# Editing a minibinder against AMP nucleosidase

Target, AMP nucleosidase from Gammaproteobacteria: MKSAGIFLSSRTPTFEINSDLEIFAEFLAKANIKLIYGGGKCGLMGKISEAVSKSKGKIKGITLPMFNDIGVTPSYLDELEIEENFYLRKKSLIDQSDFIVIMPGGVGTADEFFDAFNHLSLGLISKSIYIYNKNDCWTDLLKWIEKNIELNMLSKMPDSVYVSHSIDELIETIQANEV

Starting binder: GMKKIKKLVSKYPDGVRKGLIKVARNFKKAVKAVRKAAKENNLSDEERRAMALEQLPGAIDEAYVLYGMKEDDLKELFKLFAEIVDSDDDDDDD

All structures and binding effects described here were predicted by computation, and none was measured.

## Helix 3 and the target's Ser10–Thr12 loop

Trial 1 changed the binder's Glu54 to Asp in helix 3 and Phe78 to Met in helix 4. Glu54 had hydrogen-bonded to the target's Ser10 and Thr12 and touched Cys42 and Gly43, while Phe78 had rested on the target's Met66, Phe67 and Ile70. The variant was predicted to bind worse, so the starting design remained the incumbent, the best design so far. The variant could not be placed reliably on the target, leaving the cause unclear.

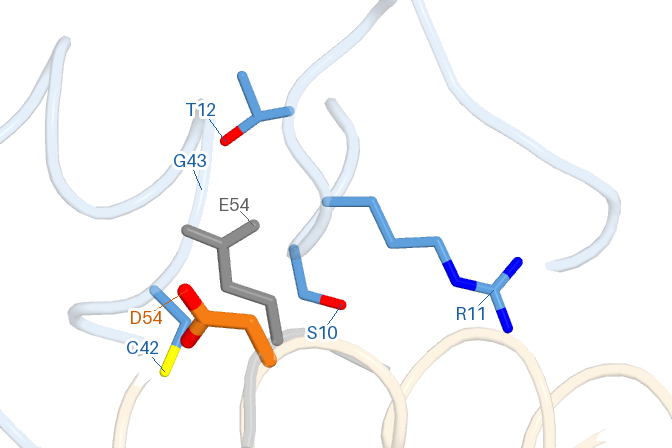
Glu54 to Asp, laid onto the incumbent's pose near target Ser10, Thr12 and Cys42, with the old side chain gray, the new one orange and target residues blue. Each close-up shows one of several predicted models, with close polar atoms joined by dashes; only those that persist from model to model count as bonds in the text.

Trial 2 made three edits along helix 3: Asp61 to Tyr, Glu62 to Met and Val65 to Trp. Asp61 had touched target Gly108, Glu62 had formed a salt bridge with target Arg11, and Val65 had met target Val107 and Asp111. Predicted binding was far worse, and no dependable complex emerged. The large rings may have crowded the target's helix, and methionine could not have kept the salt bridge.

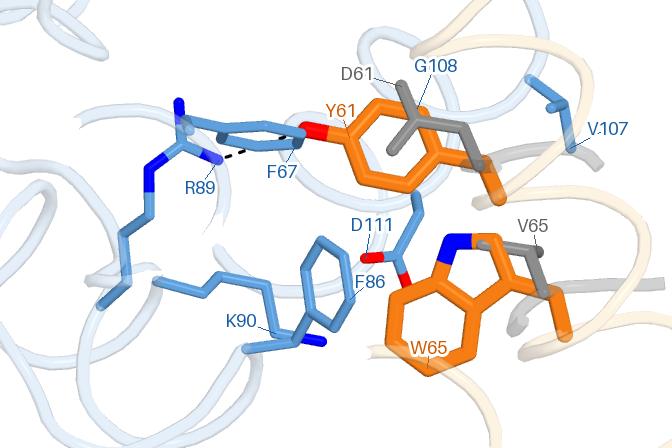
Asp61 to Tyr and Val65 to Trp, near target Phe86, Val107, Gly108 and Asp111.

Trial 3 changed Asp61 to Met and Glu62 to Trp, again replacing the partners of target Gly108 and Arg11. This design was expected to bind worse than the incumbent. Its placement was uncertain, but losing the negative charge opposite Arg11 was again a plausible cost.

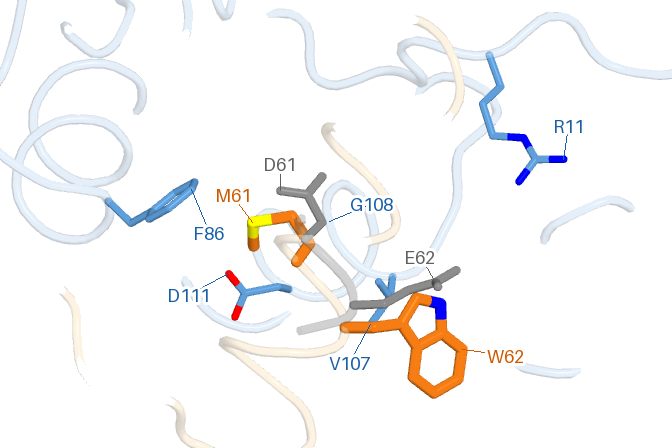
Asp61 to Met and Glu62 to Trp, near target Arg11, Val107 and Gly108.

## The target's loops and Phe86

Trial 4 combined Glu54 to Gln, at the hydrogen bonds to target Ser10 and Thr12, with Leu74 to Met, where helix 4 had leaned on target Phe86. The pair was predicted to bind far worse. With no trustworthy arrangement of the two chains, neither edit could be singled out.

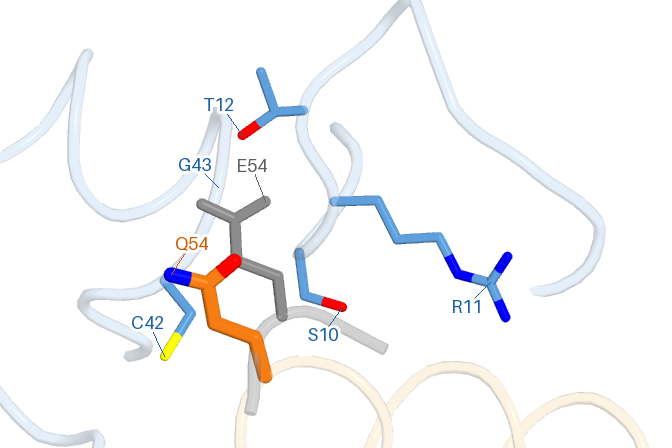
Glu54 to Gln, beside target Ser10, Thr12 and Cys42.

In trial 5, Glu54 to Leu altered the same loop contact. Glu71 to Ala shortened a helix 4 residue that had touched target Asn85 and Phe86 and hydrogen-bonded to the latter's backbone. Computed binding was much worse, and the binder's position was unresolved. Lost hydrogen bonds may have contributed, since neither new side chain could form one.

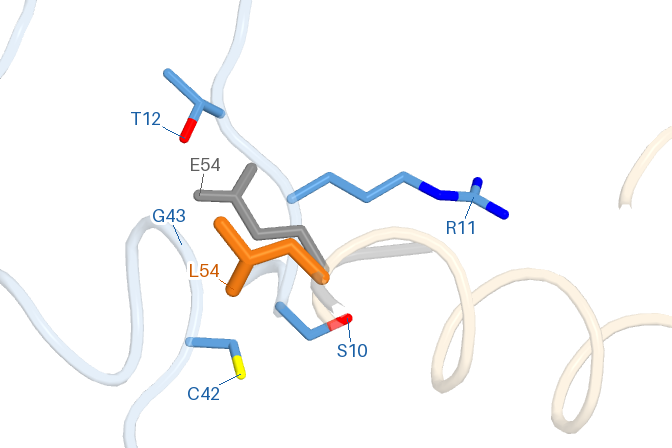
Glu54 to Leu, laid onto the incumbent's pose beside target Ser10, Thr12 and Cys42.

Trial 6 changed Glu62 to Gln and Leu74 to Met, the partners of target Arg11 and Phe86 respectively. The variant was predicted to bind far worse, and the starting design stayed the incumbent. No reliable contacts could be read. Glutamine kept glutamate's size without its charge, and methionine was more flexible than leucine, so either a lost salt bridge or looser packing could have been responsible.

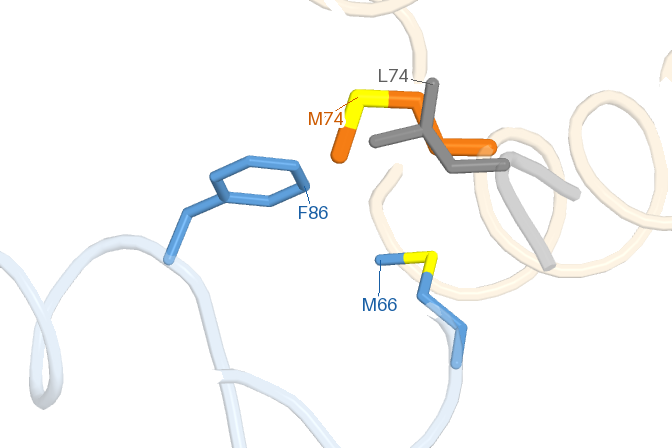
Leu74 to Met, near target Met66 and Phe86.

## The hydrophobic patch around target Phe67

Trial 7 paired Lys28 to Ala, a helix 2 position with no lasting target contact, with Phe78 to Val, where the ring had covered target Met66, Phe67 and Ile70. The design was predicted to bind better and became the incumbent, carrying both edits forward. Ala28 stayed off the interface, and Val78 kept Met66 and Ile70. Binder Leu56 now reached target Phe67 and Ile70, and binder Leu53 reached target Val72. The smaller valine may have let helix 3 settle onto this patch, though its effect was not isolated.

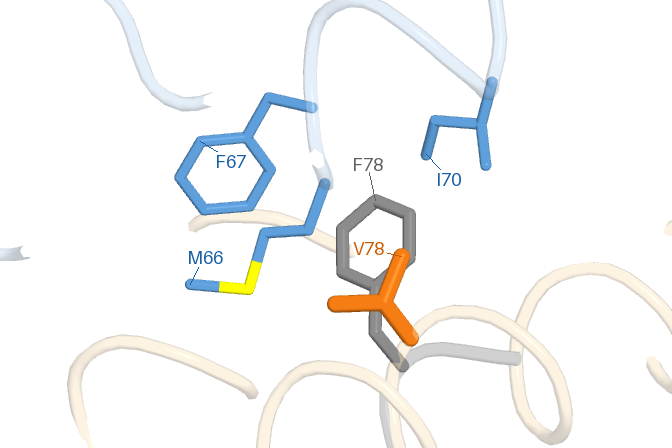
Phe78 to Val, facing target Met66, Phe67 and Ile70.

Trial 8 changed Pro57 to Ile in helix 3 and Lys75 to Glu in helix 4. Pro57 had touched target Ser10 and Phe67, and Lys75 had touched target Met66. Predicted binding was better, and both edits were kept. Ile57 added target Cys42 and Val72 to proline's contacts and Glu75 still met Met66, while binder Leu56 lost Phe67. Isoleucine plausibly filled more of the nonpolar surface while restoring the backbone NH that proline lacks for helical hydrogen bonding.

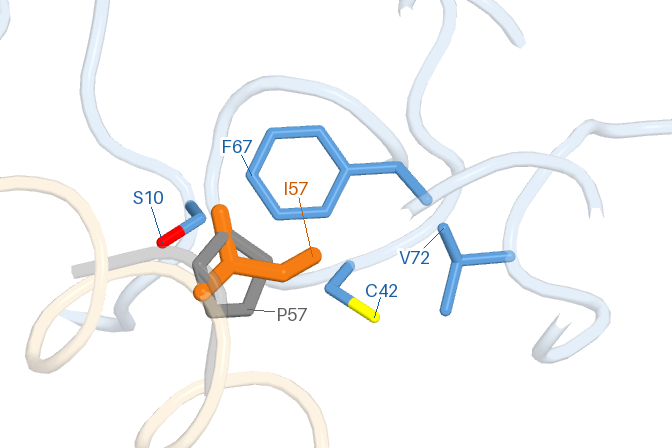
Pro57 to Ile, among target Ser10, Cys42, Phe67 and Val72.

## Target Gly108, Phe86 and the Lys41 edge

Trial 9 tried Lys22 to Ser, off the interface in helix 2, and Asp61 to Glu, against target Gly108. Predicted binding was essentially unchanged, so neither edit was retained. Glu61 still touched only Gly108, suggesting that its extra length gained little here.

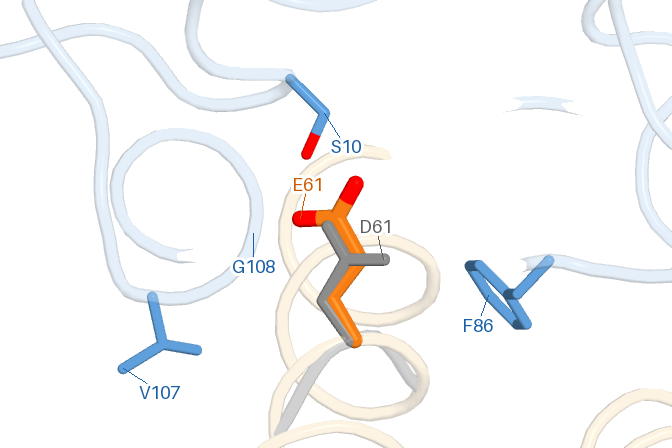
Asp61 to Glu, near target Phe86, Val107 and Gly108.

Trial 10 repeated Asp61 to Glu alongside Lys29 to Arg, Ala50 to Leu and Ala59 to Ser. Lys29, in helix 2, had no steady partner. In helix 3, Asp61 had met target Gly108, while Ala50 and Ala59 had only grazed target Cys42 and Arg11 respectively. The result was predicted to bind better, and all four edits entered the incumbent. Leu50 lay against target Lys41, and Glu61 reached target Phe86 as well as Gly108. Ser59 still only brushed Arg11, and Arg29 stayed clear. Because Glu61 had brought no evident gain in trial 9, leucine's added reach was a reasonable but unproven explanation.

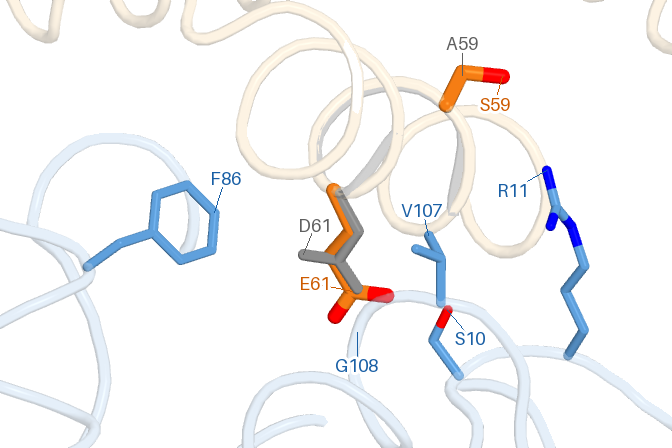
Asp61 to Glu and Ala59 to Ser, near target Arg11, Phe86 and Gly108.

Trial 11 changed Glu61 to Leu, Glu71 to Leu and Leu74 to Ala. On the target, Glu61 had contacted Phe86 and Gly108, Glu71 had met Asn85, and Leu74 had spanned Met66 and Phe86. Modelled binding was far worse, with no well-defined complex. Changing several neighbors of Phe86 together probably disturbed the packing around its ring.

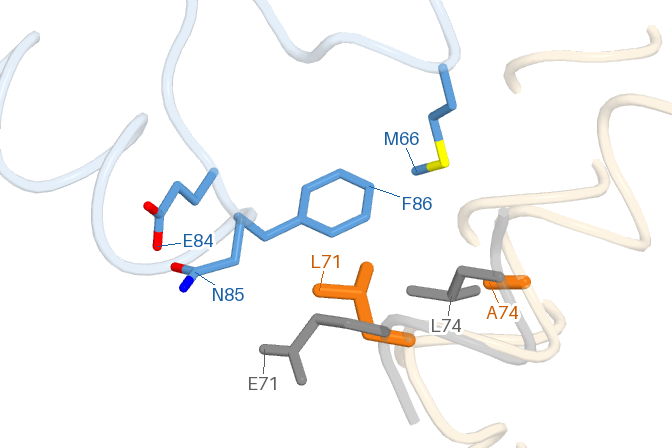
Glu71 to Leu and Leu74 to Ala, near target Met66, Asn85 and Phe86.

Trial 12 edited helix 3 with Arg49 to Leu, Leu50 to Gln and Leu66 to Ser. Arg49 had skimmed target Ile70, while the leucines had rested on target Lys41 and Val107 respectively. This variant was expected to bind far worse. Leu49 had no stable contact, Gln50 and Ser66 made only marginal ones, and binder Glu62 lost both Val107 and its salt bridge to target Arg11. The leucines' packing may therefore have helped hold that charge pair in place.

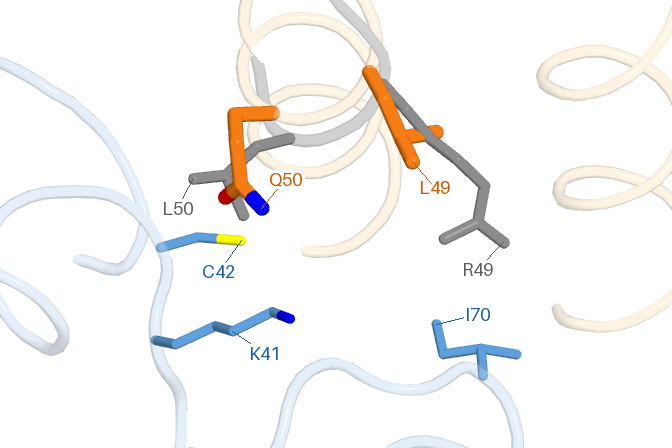
Leu50 to Gln and Arg49 to Leu, near target Lys41, Cys42 and Ile70.

Trial 13 joined Tyr64 to Met, where helix 3 had pressed on target Phe86, with Ala82 to Trp, where helix 4 had just reached target Ile70. Predicted binding became much worse, and the trial 10 design remained the incumbent. Met64 still touched Phe86, and Trp82 found no consistent partner. These contacts did not explain so large a loss, although a missing aromatic pairing or tryptophan's bulk might have mattered.

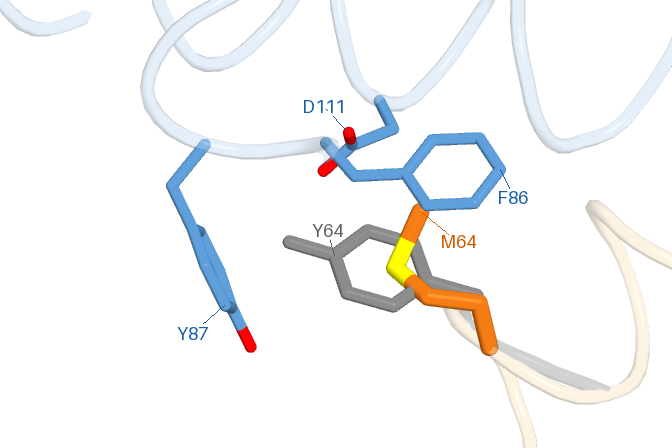
Tyr64 to Met, near target Phe86, Tyr87 and Asp111.

## Around target Cys42

Trial 14 changed Lys3 to Arg in helix 1, with Met51 to Lys and Glu54 to Ala in helix 3. Only Glu54 had steadily engaged the target, touching Ser10, Arg11, Cys42 and Gly43 and hydrogen-bonding to Thr12 and Gly43. The design was predicted to bind better and became the incumbent with all three edits. Arg3 and Lys51 stayed off the interface, while Ala54 touched Cys42 and made a backbone hydrogen bond to Ser10. Binder Gln55 gained packing against Arg11, and binder Ile57 lost Cys42.

Glutamate's side-chain hydrogen bonds were thus dispensable here, perhaps because they barely repaid the cost of stripping water from its charge. Asp, Gln and Leu may have fitted less easily than alanine, but each had come with another edit in an earlier design.

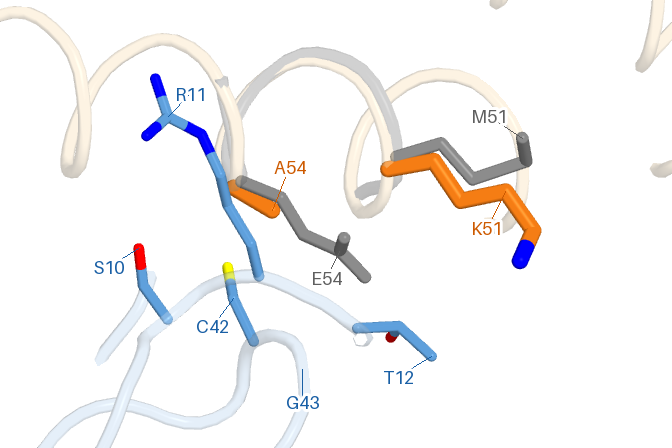
Glu54 to Ala and Met51 to Lys, with target Ser10, Arg11, Thr12 and Cys42.

Trial 15 changed Ile57 to Leu and Glu71 to Leu. Ile57 had touched target Ser10, Phe67 and Val72, and Glu71 had met target Asn85 and hydrogen-bonded to the backbone of Phe86. The prediction was for worse binding, so the incumbent stood. Leu57 added target Cys42, but Leu71 kept only Asn85. Binder Gln55 and Glu61 also lost their packing against target Arg11 and Phe86 respectively. These losses, including the hydrogen bond, probably outweighed the added contact.

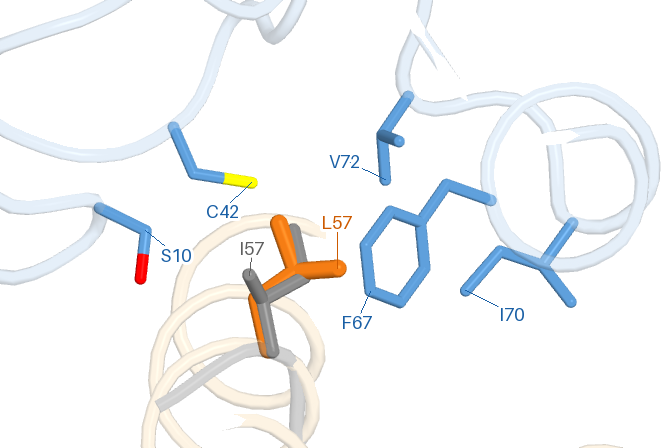
Ile57 to Leu, among target Ser10, Cys42, Phe67 and Val72.

## The interface as a whole

The best design came from trial 14 and was predicted to bind far better than the start, with a confidently modelled interface.

Final binder: GMRKIKKLVSKYPDGVRKGLIKVARNFARAVKAVRKAAKENNLSDEERRLKALAQLIGSIEEAYVLYGMKEDDLEELVKLFAEIVDSDDDDDDD

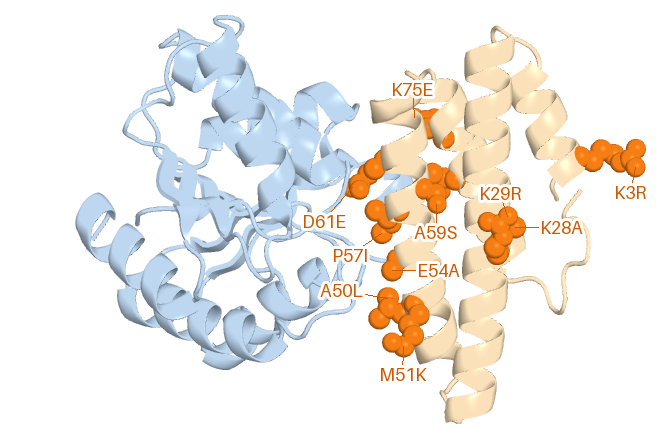
The final complex, with the target pale blue, the binder pale orange and side chains that differ from the start as orange spheres.

The predictions favored a largely nonpolar face on binder helices 3 and 4. Aliphatic Leu53, Leu56, Ile57 and Val78 covered the target's Met66, Phe67, Ile70 and Val72. Ile60, Leu74 and aromatic Tyr64 surrounded target Phe86, Val65 and Leu66 met target Val107, and Leu50 reached target Lys41 and Cys42.

They also favored a few well-placed polar groups: acidic Glu62 and neutral Gln55 at target Arg11, and Glu71 at the backbone of target Phe86. A small residue sufficed at binder position 54, and either Asp or Glu suited position 61.

The changes to avoid, by these predictions, were removing the binder's acids at 62 or 71, putting large rings at 61 and 65, making 50 and 66 polar, and replacing Tyr64 or Leu74. Every trial combined edits, so each preference remained an inference.